The target was the FlgD/Vpr Ig-like domain-containing protein from Poribacteria bacterium.

Target sequence: MWDYRSVDEPSSVESRGKKLVTLGQIKRTQLFQNYPNPFNPETWIPYRLADASDVQITIYDARGTVVRQLDLGHQRAGAYQTRGRAAHWDGTNETGEKVSSGVYFYQLQADNVSLLRKMVILQ

Starting nanobody (the binder), numbered sequentially along the chain: QVQLQESGGGLVQAGGSLRLSCKASGIDKDWVALTWYRQAPGKERELVALIFIDGSTFTVDSVKGRFTISRDNVQNTVYLEMNNLKPEDTAVYYCNAFDARNLEEYWGQGTQVTVSS

Backbone model:
């Protein structure tokens, strides 16, 4: 008996009838540009996970200081890109104070995968 | 006035090495974070390596162990040492500076790196 799944489909494939089709083809963990960017006061950080992972996002200022750490916990493989699923940052540091306008860097750590991108806050 | 000028790009065979330089004039090293980006045809510009103002560095996983970012504060030059180059490293490489004091961002014009198989 073959397991249902669809891989490498260019678009979503819905399951009809007796077969279950896997819609995703996430081959590697990816970190995407935050939206909005630039932002004031908040932004969403979209990503995809190739494997179930413990996920953390660390936000650094230009000096290299950690300004905020978002512990997202254990997450299944999948896409985390819509506002209900993406990571969220309200532009505040660990004590709830608004950070200065400027460039910040956000690092995704998903188990042993580490990715980093730049964002711009205007507040 | 801040100016960034990249150099050191070119055509290289897979497995080869290049060192990119970015001469930065008019910056204050105590207030500037420096970044190398690259853009392959048909793709968005992506961060490759970064020196924070405190001097600590970050290199993305796809080039970790092969690329090293460094800075010479006497020469006002940031380097990207690229070893074991692969065809997927083919891109225009851009130097970027962010000045945290005046909140200004500056870009170089880019230098082409082409890695043939």
């Amino acid at each position: 008996m073959w397991d249902y799944r669809s891989v490498d489909e260019p678009s979503s494939v819905e399951s009809r009838g007796k077969k279950l089709v896997t819609l995703g083809q996430i081959k590697r963990t990816q970190l995407f540009q935050n939206y909005p960017n630039p932002f004031n006061p908040e932004t969403w950080i979209p990503y995809r996970l190739a494997d179930a992972s413990d996920v953390q996002i660390t936000i650094y200022d230009a000096r290299g200081t950690v300004v905020r750490q978002l512990d997202l916990g254990h997450q299944r493989a999948g896409a985390y890109q819509t506002r209900g699923r993406a990571a969220h940052w309200d532009g505040t540091n660990e004590t709830g104070e608004k950070v200065s306008s400027g460039v910040y860097f956000y690092q995704l750590q998903a188990d042993n995968v580490s990715l980093l991108r730049k964002m711009v806050i205007l507040q | 006035q801040v100016q960034l000028q990249e150099s050191g790009g070119g055509l290289v065979q897979a497995g080869g090495s290049l060192r990119l330089s970015c001469k930065a004039s008019g910056i204050d090293k105590d207030w500037v974070a420096l970044t190398w980006y690259r853009q392959a045809p048909g793709k968005e510009r992506e961060l490759v390596a970064l020196i924070f103002i405190d001097g600590s560095t970050f290199t993305v996983d796809s080039v970790k162990g092969r690329f090293t970012i460094s800075r010479d504060n006497v020469q006002n030059t940031v380097y990207l040492e690229m070893n074991n180059l692969k065809p997927e490293d083919t891109a225009v490489y851009y130097c970027n500076a962010f000045d945290a004091r005046n909140l200004e961002e500056y870009w170089g014009q880019g230098t082409q790196v082409t890695v043939s198989s």

None of these binders was made or assayed, and all structures and binding effects are predictions.

## Candidate 1: D30G

The predicted effect of D30G on binding was negative. In the parent, here the starting design, D30 of CDR1 only grazed target R63, yet the glycine variant could not be placed reliably on the target. A looser loop or the lost negative charge may have contributed.

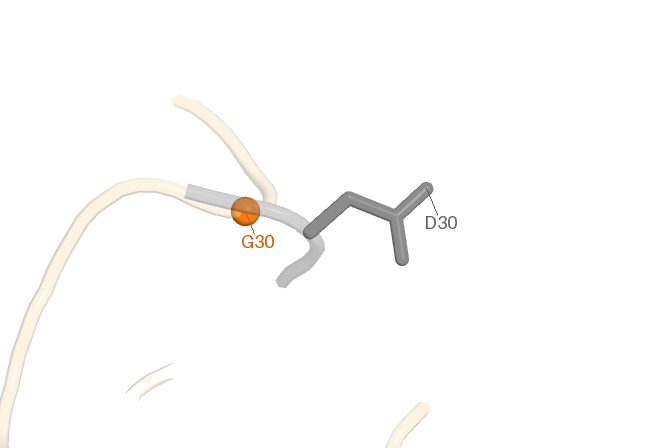
Close-up of D30G, with no target residue near enough to draw; close-ups show old side chains in gray, new ones in orange and target residues in blue. Here and below, any dashes link polar atoms that lie close in one sampled model; the text follows the consensus of the predictions, so the two can differ.

## Candidate 2: D30M

Carrying D30M, the nanobody was predicted to be a weaker binder than the parent. Its binding mode was again uncertain. Because both glycine and methionine fared worse, the aspartate's charge may have mattered near target R63, although so marginal a contact could not establish this.

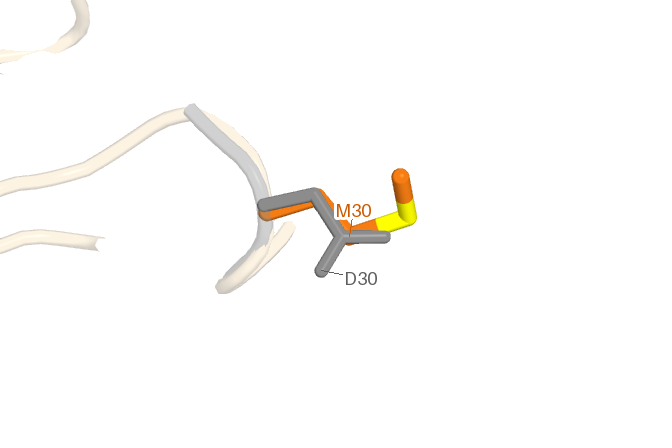
D30M laid onto the parent's pose, with no target residue near enough to draw.

## Candidate 3: I53P

Substitution I53P was computed to be highly unfavorable for binding. In CDR2, I53 had formed a backbone hydrogen bond with target A62 and rested against A62 and R63; with proline, no dependable pose emerged. Proline lacks an amide hydrogen and restricts the backbone, either of which could have disturbed this pairing.

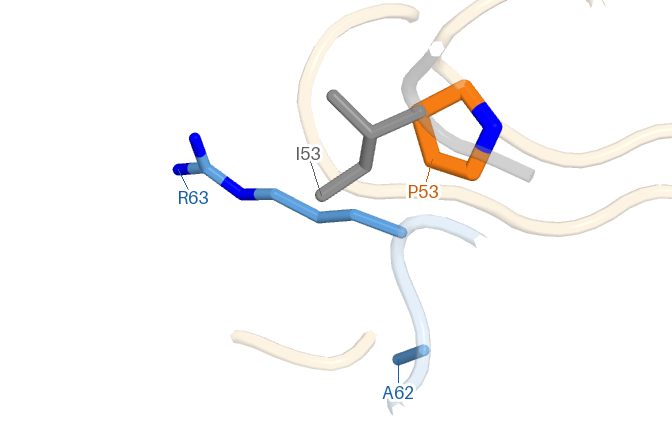
I53P shown with target A62 and R63.

## Candidate 4: F52L and I53Q

Relative to the parent, F52L with I53Q greatly weakened the modelled association. The binder's F52 had lain against target Y60, R63, G64 and F105, beside the contacts of I53, and the variant had no well-defined pose. Losing an aromatic ring and adding a polar side chain may each have hurt, but their effects could not be separated.

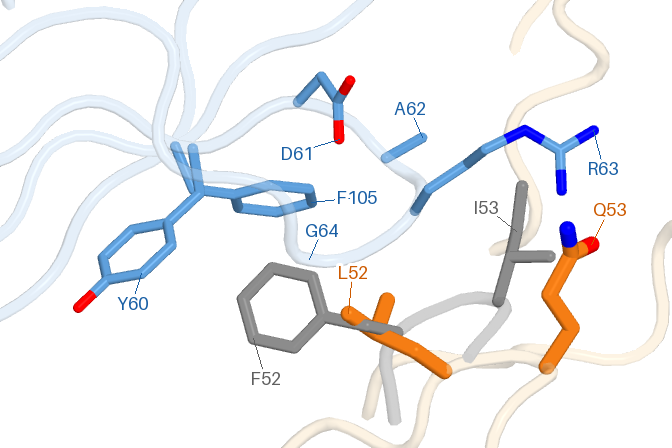
F52L and I53Q laid onto the parent's pose, with target Y60, D61, A62, R63, G64 and F105.

## Candidate 5: F52W

According to the prediction, F52W made the binder worse at holding the target. Tryptophan preserved aromatic character, but the model no longer settled on a binding mode. The larger ring system probably fitted poorly into the space phenylalanine had filled between target Y60, F105 and the R63–G64 loop.

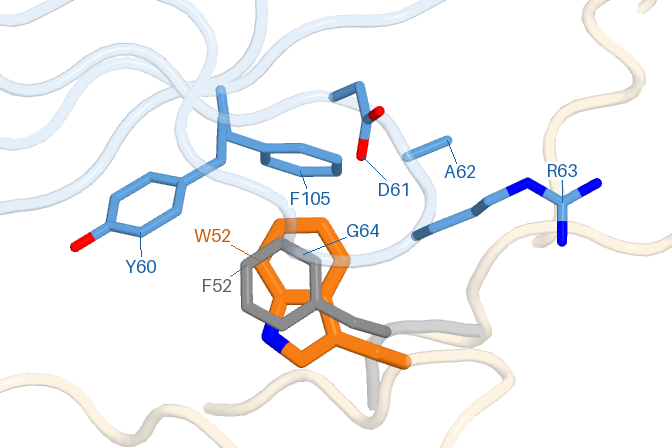
F52W shown with target Y60, F105 and residues D61 to G64.

## Candidate 6: F98V

The computed effect of F98V on binding was positive. In CDR3, F98 had contacted target A62, G102 and V103, whereas valine retained only V103. Elsewhere, binder L50 gained contact with target L116, and binder F58 with S114 and L115. Removing the bulky ring may have let the nanobody settle better against that strand. This candidate became the parent.

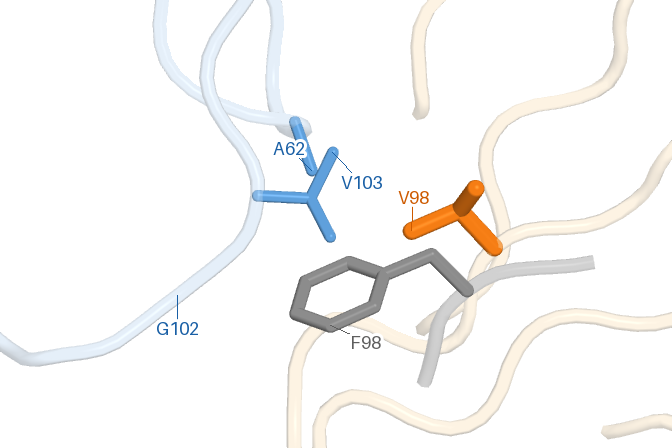
F98V shown with target A62, G102 and V103.

## Candidate 7: S56K

With S56K, the nanobody was expected to bind about as well as the parent. Serine in CDR2 had only brushed target G64. Lysine made fuller contact there but formed no salt bridge, and the added packing apparently counted for little. S56 was retained.

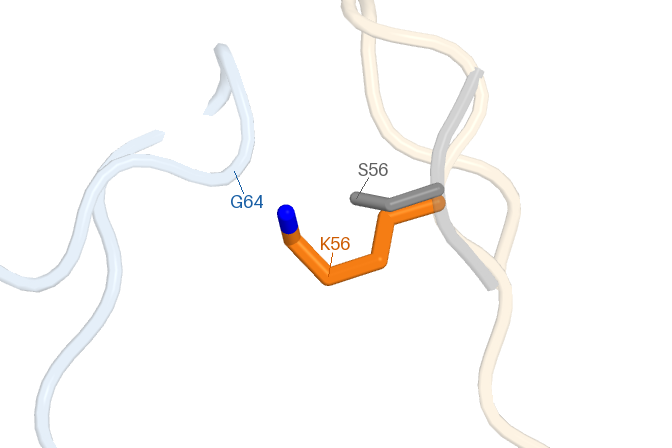
S56K shown with target G64.

## Candidate 8: L103M

Substitution L103M was predicted to be favorable for binding. The CDR3 leucine had contacted only target G102 in the parent, while methionine also reached V103 and L122. Its longer, flexible side chain appeared better suited to this nonpolar patch. L103M was carried forward.

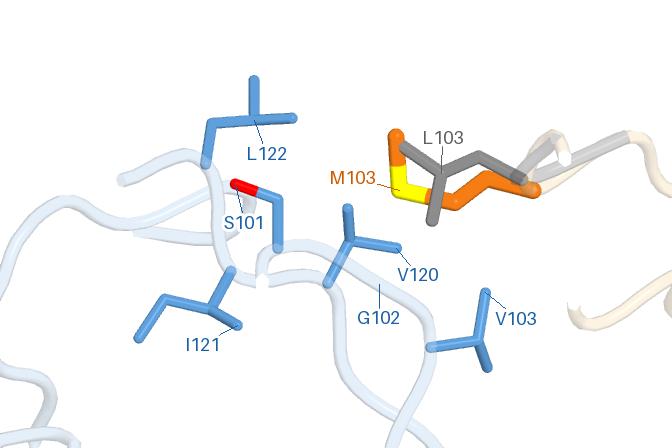
L103M shown with target S101, G102, V103, V120, I121 and L122.

## Candidate 9: D54G

Relative to the parent, D54G strengthened the predicted association. Glycine gave up the aspartate's packing against target R63 but preserved the backbone hydrogen bond to it. The lost contact did not explain the gain; possibly glycine let CDR2 adopt the bonding geometry with less strain. The substitution was kept.

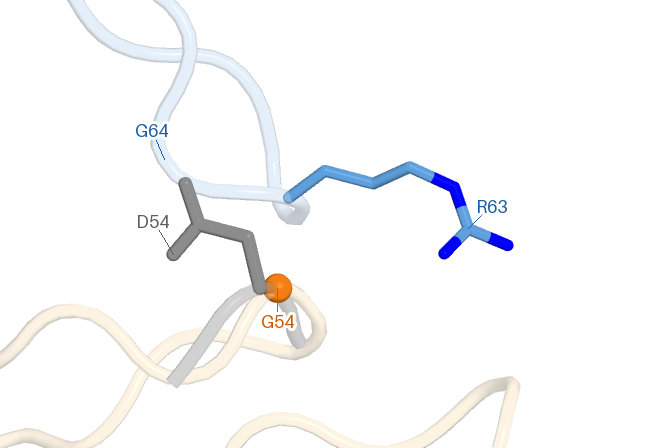
D54G shown with target R63 and G64.

## Candidate 10: F52M

According to the prediction, F52M made the binder much worse at holding the target. Phenylalanine by now contacted target A62 as well as Y60, R63, G64 and F105, and methionine left the complex without a reliable pose. Together with the tryptophan result, this suggested that the site required a ring of particular size, beyond mere hydrophobicity.

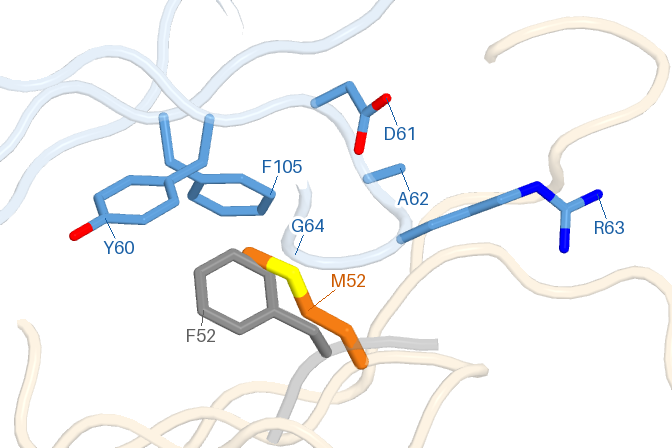
F52M shown with target Y60, F105 and residues D61 to G64.

## Candidate 11: T35M and F58L

The modelled effect of T35M with F58L was positive. In CDR1, T35 had made no stable contact, whereas methionine reached target F105. In CDR2, F58 had lain along target Q107 and S114 to L116; leucine kept L116 and exchanged the rest for Y60. Framework L47 gained target R117 and framework V60 gained L115 and L116, while binder L50 lost L116. The hydrophobic face seemed to have repacked more favorably, though neither substitution could be credited alone. Both entered the parent.

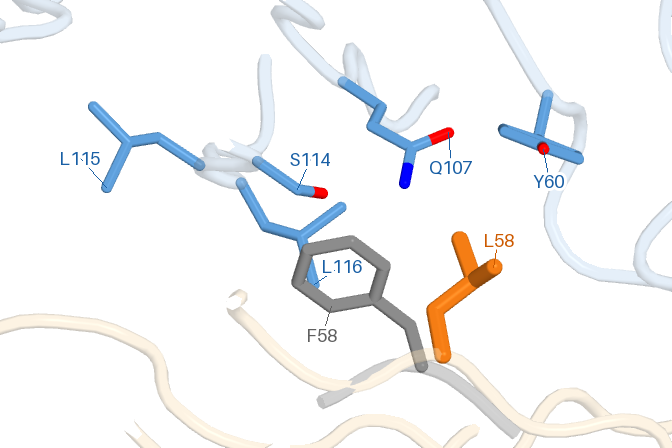
F58L shown with target Y60, Q107, S114, L115 and L116.

## Candidate 12: T59Y

Carrying T59Y, the nanobody was predicted to be much the same binder as the parent. Threonine in CDR2 had skimmed target S114 and L116, and tyrosine added only a glancing contact with Q107. Binder K43 also came near the like-charged target R28. The ring apparently found little to pack against and was not adopted.

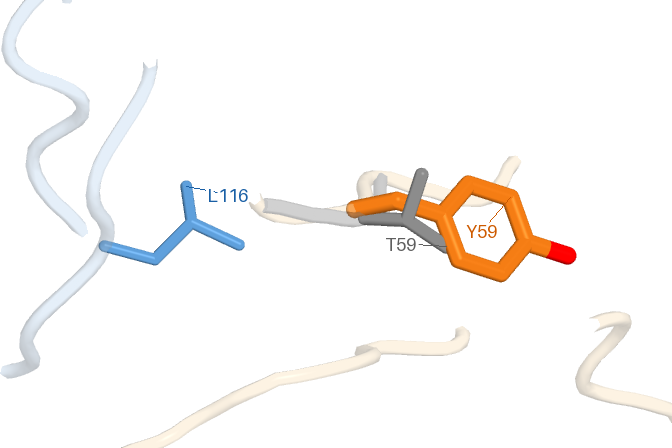
T59Y shown with target L116.

## Candidate 13: A33V

Substitution A33V was computed to be roughly neutral for binding. In CDR1, valine preserved the alanine's contact with target F105 and added A62, while binder M35 gained target K118. The site evidently tolerated a slightly larger side chain without benefiting from it, and A33 remained.

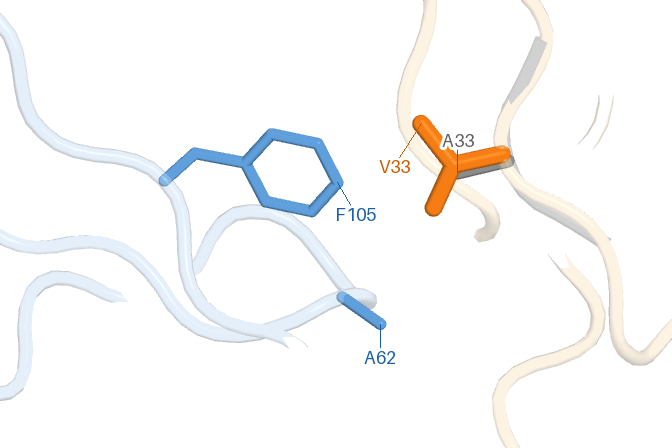
A33V shown with target A62 and F105.

## Candidate 14: V98A and A100L

Relative to the parent, V98A with A100L sharply weakened the predicted association. In CDR3, V98 had contacted target V103 and K118, but alanine retained only V103. A100 had grazed target A62, and leucine made only slight contact with A62 and R63. The backbone hydrogen bond between binder G54 and target R63 disappeared. This candidate alone could not apportion the loss between the substitutions.

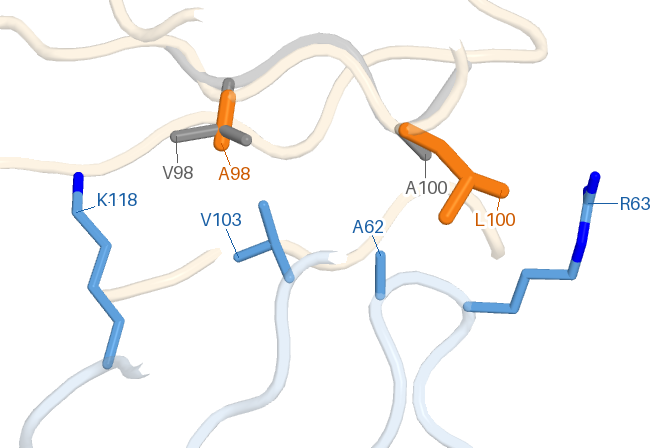
V98A and A100L shown with target A62, R63, V103 and K118.

## Candidate 15: A100L

According to the prediction, A100L alone made the binder worse at holding the target. Leucine pressed against target A62, but binder G54 again lost its hydrogen bond to R63, binder A33 lost target F105, and binder K43 approached the positively charged target R28. The added bulk probably displaced the neighboring loops. The decline was smaller than for the pair, suggesting that V98A had carried its own cost.

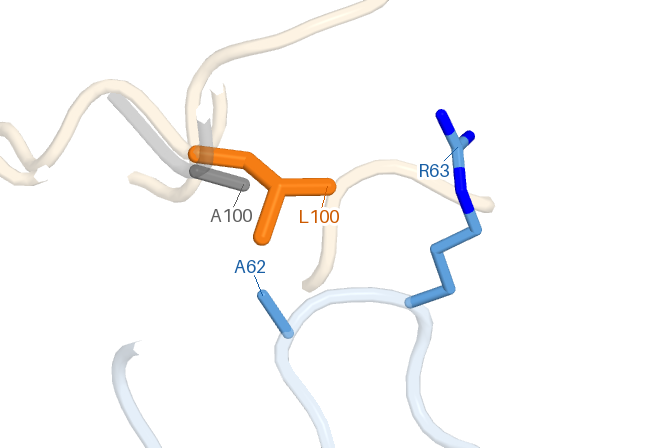
A100L shown with target A62 and R63.

## Candidate 16: L50Y

The predicted effect of L50Y on binding was strongly negative. L50 of CDR2 had sat against target F105, and the tyrosine variant could not be positioned with any certainty. A larger, hydroxyl-bearing ring probably did not fit among the nonpolar side chains gathered there. L50 was retained.

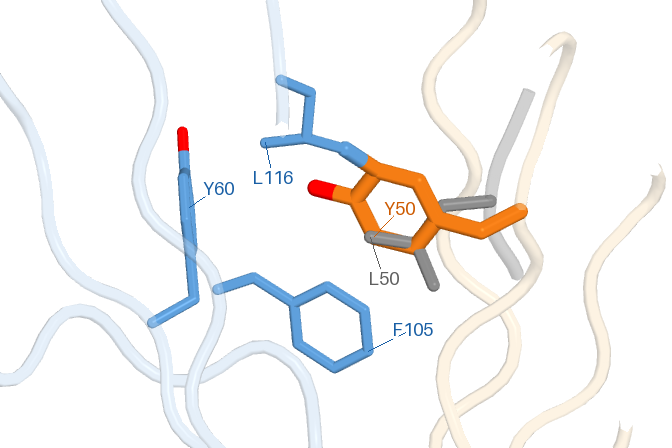
L50Y shown with target Y60, F105 and L116.

## Final design and the target's preferences

Candidate 11 was the best overall, combining T35M, D54G, F58L, F98V and L103M. Its interface was modelled with confidence, and it was predicted to bind far better than the starting design.

Final sequence: QVQLQESGGGLVQAGGSLRLSCKASGIDKDWVALMWYRQAPGKERELVALIFIGGSTLTVDSVKGRFTISRDNVQNTVYLEMNNLKPEDTAVYYCNAVDARNMEEYWGQGTQVTVSS

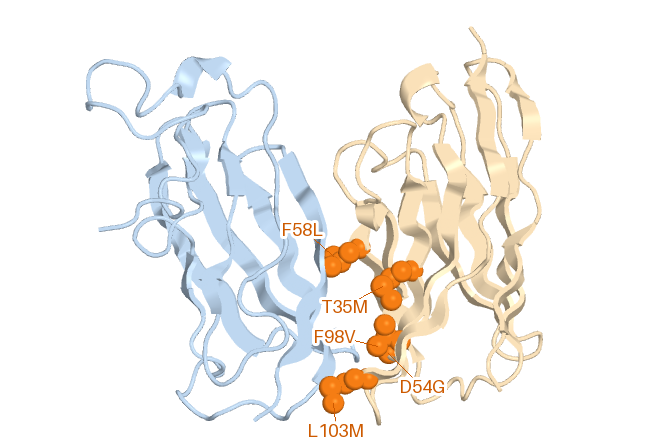
The final complex, with the target in pale blue, the binder in pale orange and side chains that differ from the start as orange spheres.

The predictions favored a closely fitted nonpolar surface over the target's strands. Binder A33, M35, L50 and F52 surrounded target F105, while L47, L58 and V60 covered L116. Phenylalanine outperformed tryptophan and methionine at binder position 52, and leucine outperformed tyrosine at 50. M35 and L58 were supported only as a pair. Near target V103, the models preferred a mid-sized valine at binder position 98 and a longer methionine at 103.

At the target's A62–R63 loop, they favored backbone pairing through binder I53 and G54, with a small residue at nearby position 100. Aspartate was preferred at binder position 30, for uncertain reasons. The final model also had binder E44 paired with target R117, binder Y37, N96 and E105 bonded to target K118, and binder D61 bonded to the backbone of target S114, although no substitution tested these polar contacts.

The predictions argued against proline at binder position 53 and against extra bulk at 50, 52 and 100. Larger side chains at 33, 56 and 59 added contact without any clear predicted gain.